# A helical minibinder for a putative Fis-like DNA-binding protein

The target was a putative Fis-like DNA-binding protein from Gammaproteobacteria, possibly a single domain of it. The site was a long, mostly helical surface that mixed nonpolar side chains with polar and charged ones.

Target sequence: MTKPLAKDPSTCAELGVAAEHTTAPLSDCVSQALADYFEQLEGHPAANLYEMLMTEVEVPLLKATLAHTNGNQSRAAEILGINRGTLRKKLKLYGL

Starting design, a 79-residue minibinder: KKKKKKKKKKKRLLELKAKFPLLMAVVRALRRYLIDIFLDLLEDGKGGDEEAIAIAATLIKELEKAFERMKKRFEKMLS

In silico complex, binder last:
């Protein structure tokens, strides 16, 4: 008798995820999305790619961490593993 | 004037057409990846990861909000 692990249907429904899973690694998904992106540019040079991608990931990450620490920036910086000054700069940059 | 303005508009449209699908794909992949980790952490019952679990749950929700916002903007651009 084998129990399904952390991916039973009731837990997935709570998070809004179907019970079926793709097993593609995150890196493969990102690589494919980038390949599609470069193809859509039709040979034109990409600009600000790093900032573009990192902003979309960093903003949710900073919001979630600050929500957890109730706005305590020192604690959030510790959790994130970055300097407090670096965190403050990022929050100012993103208007958070 | 006319040709320079037309070239600028074409470049901007191309950047917008490529930008949103890339961002949406990355955000969805990250969200799915985090959901898998979150579920594995819950099954293991590791109390030492309780803070990481709480942050991951909030991050998953924030990524969903970001995805829906990008989807709405992309659909508006195409209409």
């Amino acid at each position: 008798m084998t129990k399904p692990l952390a991916k039973d249907p009731s837990t997935c429904a709570e998070l809004g995820v179907a019970a079926e899973h793709t097993t593609a690694p995150l890196s493969d998904c990102v690589s494919q999305a980038l390949a599609d992106y470069f193809e859509q540019l039709e040979g034109h040079p990409a600009a600000n790619l790093y900032e573009m991608l990192m902003t979309e990931v960093e903003v949710p990450l900073l919001k979630a961490t600050l929500a957890h620490t109730n706005g305590n920036q020192s604690r959030a910086a510790e959790i994130l593993g970055i300097n407090r000054g670096t965190l403050r700069k990022k929050l100012k940059l993103y208007g958070l | 004037k006319k040709k320079k303005k037309k070239k600028k508009k074409k470049k901007r449209l191309l950047e917008l057409k490529a930008k949103f699908p890339l961002l949406m794909a990355v955000v969805r992949a990250l969200r799915r990846y985090l959901i898998d980790i979150f579920l594995d952490l819950l099954e293991d019952g590791k109390g030492g990861d309780e803070e990481a679990i709480a942050i991951a749950a909030t991050l998953i929700k924030e990524l969903e909000k970001a995805f829906e916002r990008m989807k709405k903007r992309f659909e508006k651009m195409l209409s």

Binder helix 1 ran past target L26, Y37 and L53, while helix 2 followed the target from E56 through P60 and H68 to I79. All structures and binding effects were computed, not measured. Each mutant carried one substitution in the binder and was compared with the incumbent, the best design up to that point.

## The margins of binder helix 1

E15->I was predicted to strengthen binding, and this mutant became the incumbent. Neither the glutamate nor the isoleucine made a steady contact with the target, and nearby binder A18 lost its contact with target L41. The contacts did not explain the gain, which may have come indirectly from removing a charge on helix 1.

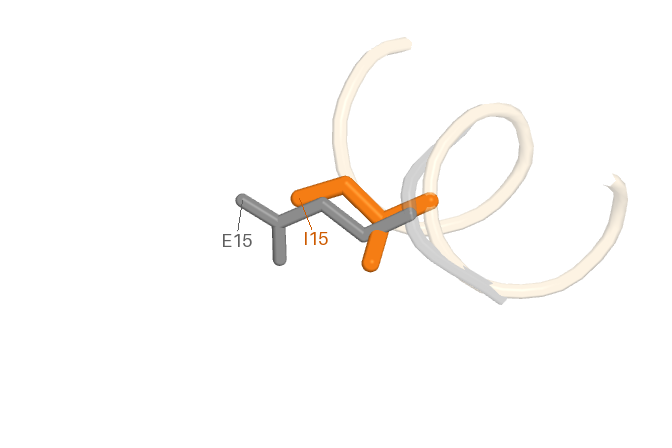
E15->I, with the old side chain in gray and the new one in orange; target residues are blue in the close-ups, but none is near enough to be drawn here. Only one of the repeated predictions is pictured each time, with dashes for its possible hydrogen bonds; a bond that most other predictions lack is treated as absent in the text.

R31->T gave a far poorer predicted binder. The arginine had donated a hydrogen bond to the backbone of target G16, near the target's N-terminus, and with threonine the binder could no longer be placed reliably. Threonine is short and uncharged, so it probably could not span that gap. Its branching next to the backbone also suits a helix less well.

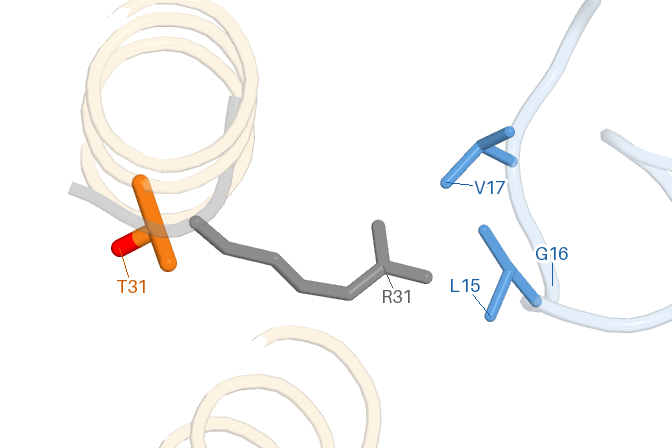
R31->T, overlaid on the earlier design's pose, with target L15, G16 and V17.

With P21->E, the design was predicted to bind worse. The proline had only grazed target Q40, whereas the glutamate formed a hydrogen bond with it. Elsewhere, binder E62 reached target A64 and binder L14 lost target H44. A hydrogen bond at an exposed edge competes with water, and this one may have been worth less than the backbone shape that proline imposed.

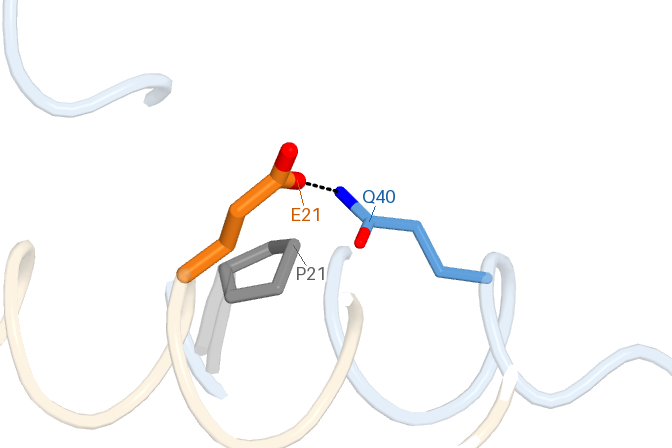
P21->E beside target Q40.

## Nonpolar side chains along both binder helices

L63->I was predicted to weaken binding sharply. The leucine, on helix 2, had rested against target P60, and the mutant yielded no dependable model of the complex. The two side chains are equally large and similarly hydrophobic, but isoleucine branches closer to the backbone. The loss therefore suggested a requirement for leucine's shape, either against the proline ring or within the binder's own helix.

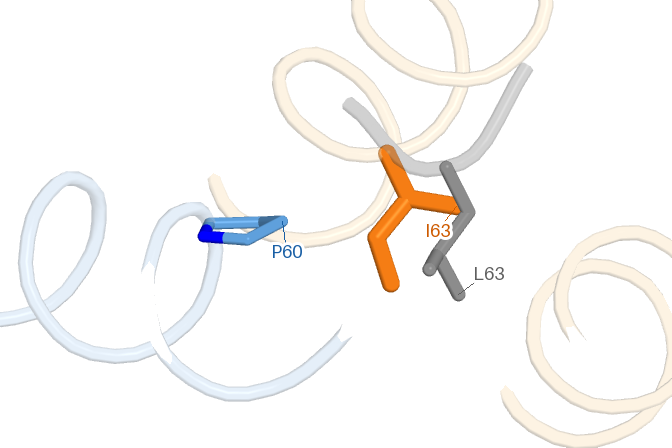
L63->I beside target P60.

The L23->W mutant was predicted to bind much worse. From helix 1, the leucine had fitted against target M52, L53 and E56, which lie together on one helical face. With tryptophan, the arrangement of the two chains became uncertain. The broad, rigid indole ring was probably too much for a space that leucine already filled.

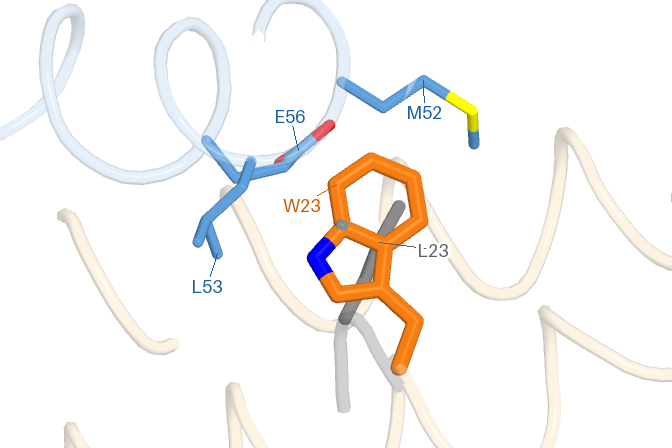
L23->W with target M52, L53 and E56.

I35->F also produced a much poorer predicted binder. The isoleucine, further along helix 1, had lain against target V17, but the phenylalanine only brushed it. Far from the substitution, binder L14 lost its contacts with target L41 and H44. The larger ring thus made less contact, and may have shifted how the long helix sat on the target.

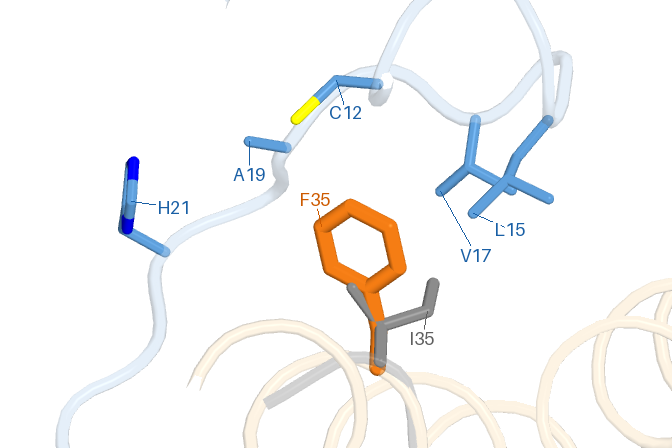
I35->F among target C12, L15, V17, A19 and H21.

After L22->H, predicted binding was far weaker. The leucine had nestled among target A33, L34, Y37 and L53, a hydrophobic pocket that brings together separate stretches of the target chain. No trustworthy pose emerged for the histidine mutant. Burying its polar ring there would likely have stripped water from the nitrogens without offering good hydrogen-bond partners in return.

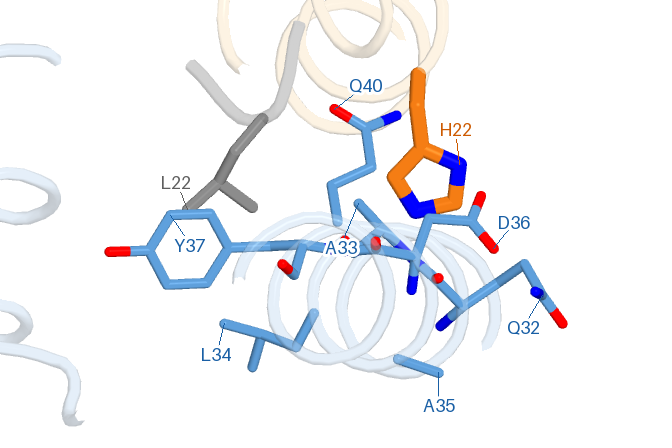
L22->H, overlaid on the earlier design's pose, with target residues Q32 through Y37 and Q40.

## The middle of the interface and the far end of the site

T58->A left predicted binding about the same, and the incumbent was kept. On helix 2, both threonine and alanine touched target A64, and in the mutant binder E62 touched it too. The threonine's hydroxyl apparently added little opposite a target alanine, whose side chain cannot form hydrogen bonds.

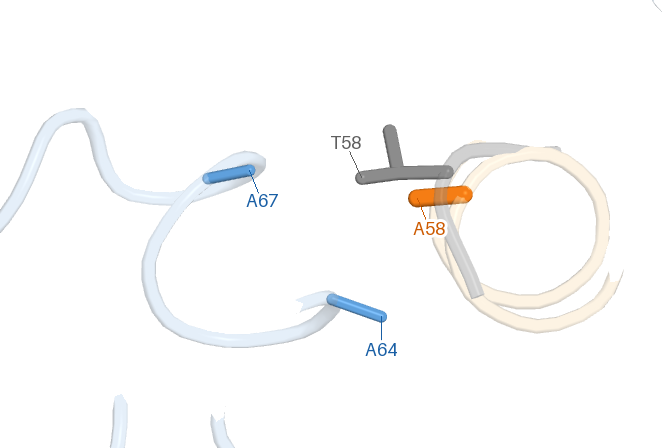
T58->A with target A64 and A67.

L23->I was predicted to weaken binding. The isoleucine kept the leucine's contacts with target M52 and E56 but no longer reached L53, and binder L14 lost target H44. This was a milder setback than tryptophan had caused at the same position. Together, the two mutants suggested that hydrophobicity was not enough here, and that leucine had the shape to reach L53 without crowding its neighbors.

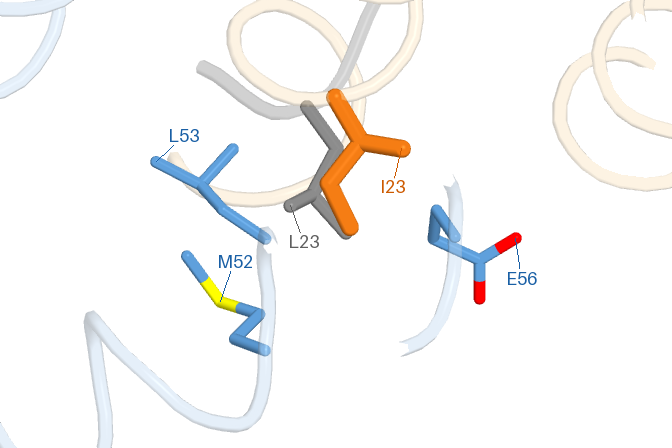
L23->I with target M52, L53 and E56.

E51->F made the design a far poorer predicted binder. Near the start of helix 2, the glutamate had hydrogen-bonded to target H68, leaned against H68 and I79, and formed a salt bridge with R75. The phenylalanine mutant had no well-defined binding mode. An aromatic ring might seem a match for I79, but it could not replace the carboxylate, and its loss probably left the histidine and arginine without a partner.

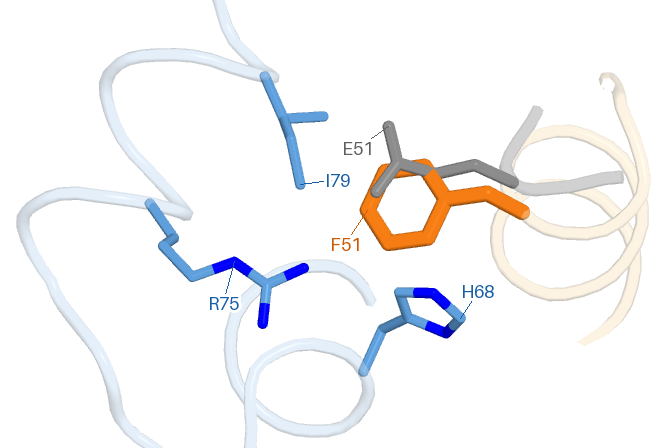
E51->F with target H68, R75 and I79.

L30->Q was predicted to weaken binding severely. The leucine, on helix 1, had met target V57 in the nonpolar middle of the interface, and once it was replaced the complex could not be modelled with confidence. Glutamine is similar in size but ends in a polar amide, which a valine cannot satisfy. The cost of burying that amide was a plausible cause.

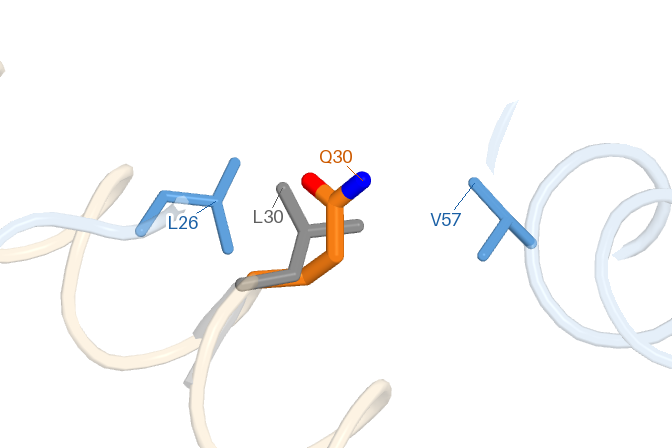
L30->Q with target L26 and V57.

The I60->Y mutant was predicted to bind far worse. This helix 2 isoleucine had made only glancing contact with target L15, yet with tyrosine the binder's position on the target was unresolved. So small a contact hardly accounted for so large a loss. The bulky ring may have disturbed the packing between the binder's helices or crowded the target's N-terminal stretch.

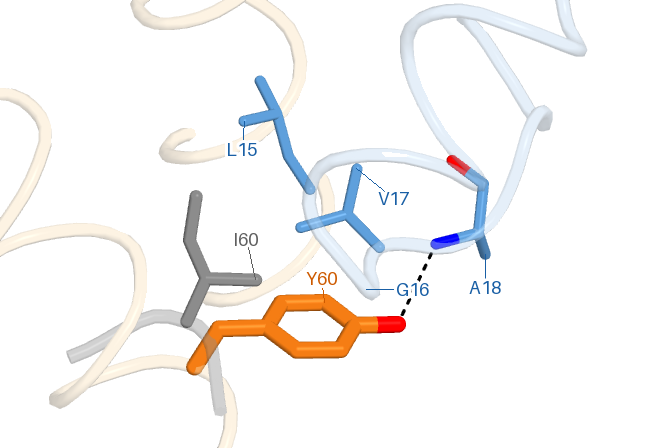
I60->Y with target L15, G16, V17 and A18.

## The flanks near target H44 and E56

K11->E had no appreciable effect on predicted binding and was not carried forward. Lysine and glutamate both lay against target H44, in a loop beside the early part of binder helix 1. Since the contact survived a reversal of charge, it probably relied on the carbon stem that the two side chains share.

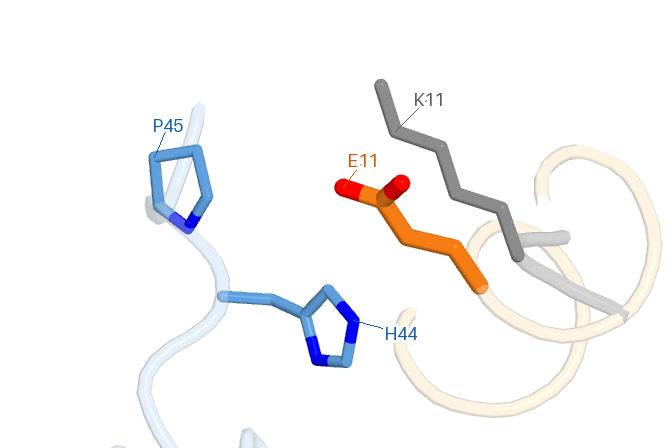
K11->E with target H44 and P45.

M70->I gave a better predicted binder, which became the incumbent and retained I15. Late in helix 2, the isoleucine sat against target E56 just as the methionine had. Its neighbor, binder R69, gained a salt bridge with E56, while binder L14 lost target H44. The shorter, stiffer side chain may have settled this end of the helix more firmly, though the contacts alone did not establish the cause.

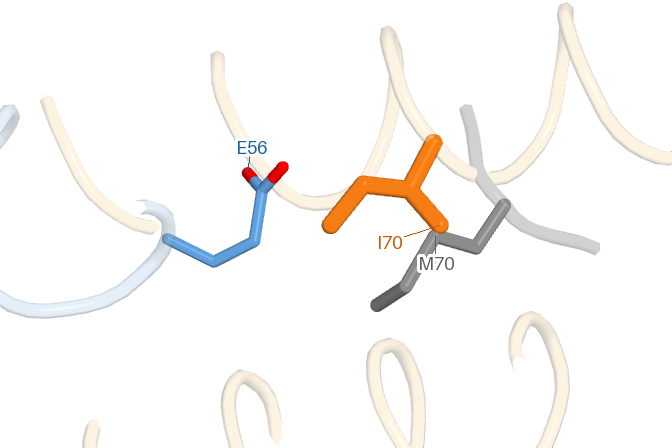
M70->I beside target E56.

With R69->N, the design was predicted to bind about as well as the incumbent, which stayed in place. The arginine's salt bridge with target E56 disappeared, and the asparagine found no steady partner. The ion pair therefore seemed dispensable, as solvent-exposed ones often are. This also argued against crediting it for the gain from M70->I.

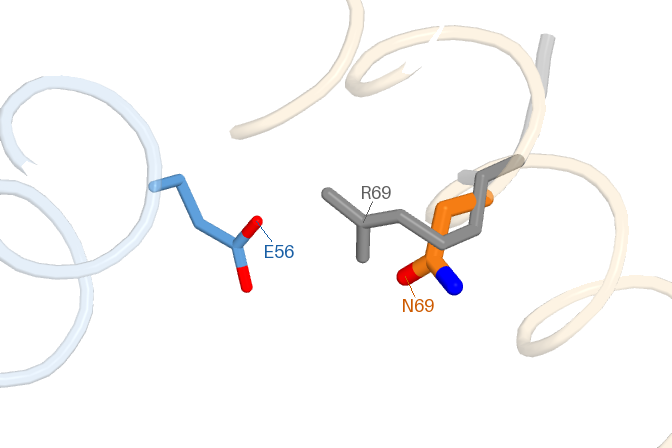
R69->N beside target E56.

## Around target Q40 and H68

P21->Y was predicted to weaken binding. In this incumbent the proline had no steady target contact, and the tyrosine merely skimmed target Q40. The large ring thus gained almost no surface to bury. As with glutamate, the loss may have come from giving up proline's constraint on the backbone just before binder L22 and L23.

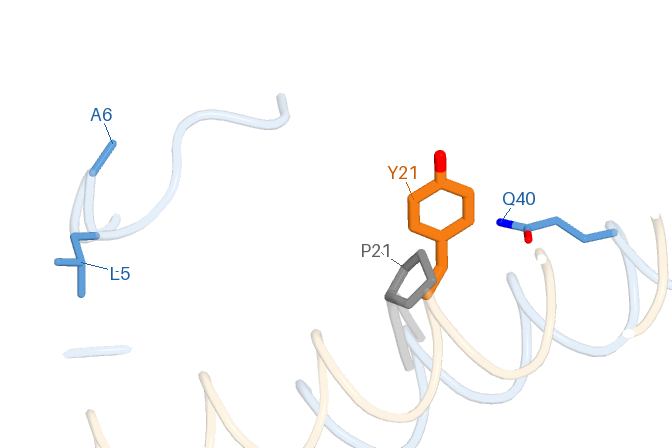
P21->Y with target L5, A6 and Q40.

E51->D left predicted binding essentially unchanged, so the glutamate was kept. In this incumbent, E51 hydrogen-bonded to target H68 and lay against H68 and I79. The shorter aspartate lost I79, kept both interactions with H68, and formed a salt bridge with R75, as the glutamate had in earlier models. Set beside the phenylalanine mutant, this suggested that the carboxylate mattered more than side-chain length.

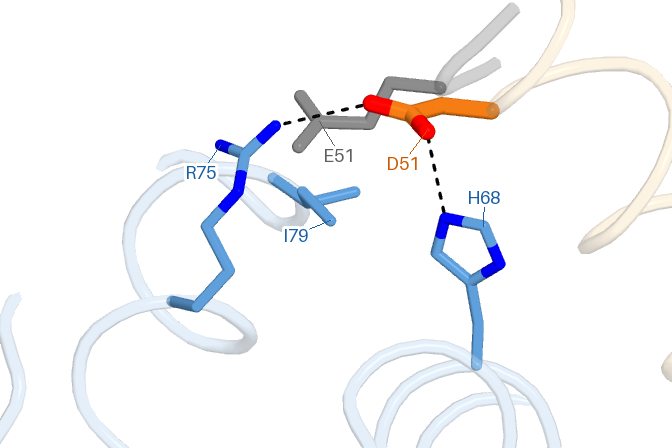
E51->D with target H68, R75 and I79.

The P21->N mutant was a poorer predicted binder. Unlike the proline, the asparagine hydrogen-bonded to target Q40, and binder A18 also came into contact with Q40. At the same time, binder R69 lost its salt bridge with target E56 and moved near the like charge of K63. Acidic, aromatic and neutral polar replacements had now all fallen short, whether or not they bonded to Q40, which pointed to a structural role for the proline.

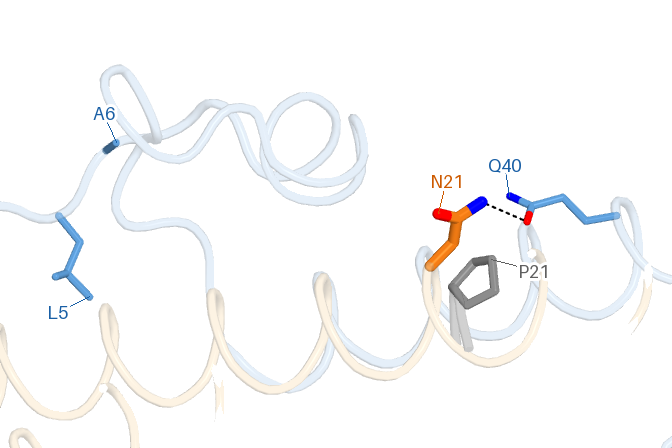
P21->N with target L5, A6 and Q40.

T58->L was predicted to strengthen binding, and the mutant became the incumbent. The threonine had touched only target A64, whereas the leucine extended across A64, A67 and H68. Binder E62 also reached A64, but it had done so in the alanine mutant without benefit. The likelier explanation was the leucine's reach: small target alanines left room for a larger nonpolar side chain, which covered surface that threonine and alanine could not.

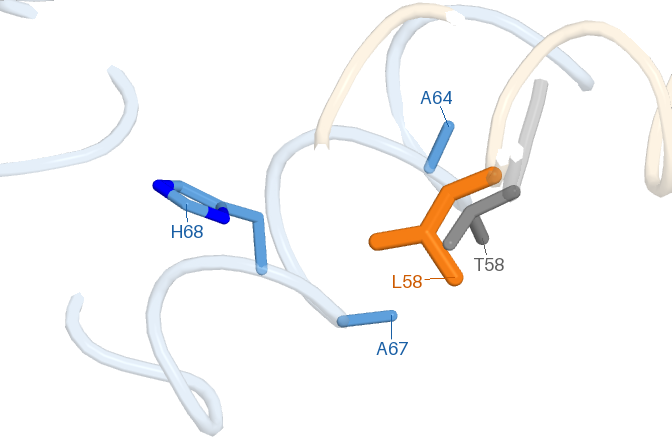
T58->L with target A64, A67 and H68.

## The resulting design

The best design overall combined E15->I, M70->I and T58->L. It was predicted to bind far better than the starting design, and its interface was modelled with confidence.

Final sequence: KKKKKKKKKKKRLLILKAKFPLLMAVVRALRRYLIDIFLDLLEDGKGGDEEAIAIAALLIKELEKAFERIKKRFEKMLS

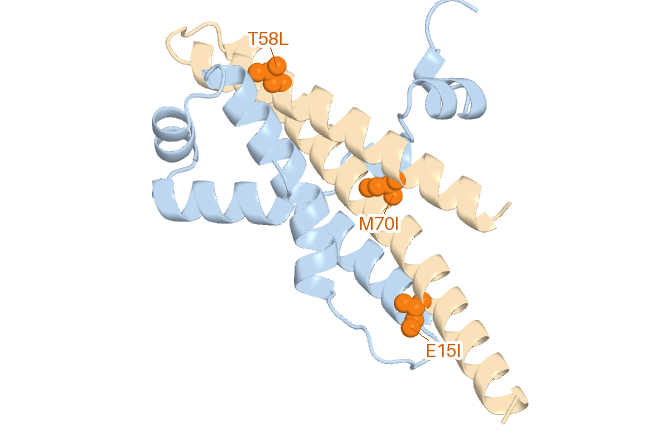
The whole final complex, with the target in pale blue, the binder in pale orange, and the side chains that differ from the start as orange spheres.

## What the target wanted from a binder

The predictions favored a hydrophobic center built from well-fitting leucines. Binder L22 filled the pocket of target A33, L34, Y37 and L53, binder L23 spanned M52, L53 and E56, binder L30 met V57, and binder L63 rested on P60. Binder V26, I55 and L59 added nonpolar contacts but were not varied.

Toward the far end of the site, the predictions favored a carboxylate at binder position 51, glutamate or aspartate, facing target H68 and R75. They also favored leucine at 58 to cover target A64, A67 and H68, and isoleucine at 70 beside target E56. Charge mattered little at binder positions 11 and 69 in the substitutions tried.

Several binder residues were preferred despite having no steady target contact in the final model: I15, P21, R31, I35 and I60. A sparse set of contacts was therefore no guarantee that a position was free to change.

The predictions argued against polar side chains at binder positions 22 and 30, isoleucine in place of leucine at 23 and 63, and the aromatic rings tried at 23, 35, 51 and 60. They also argued against shortening R31 to threonine, or trading P21 for a hydrogen bond to target Q40.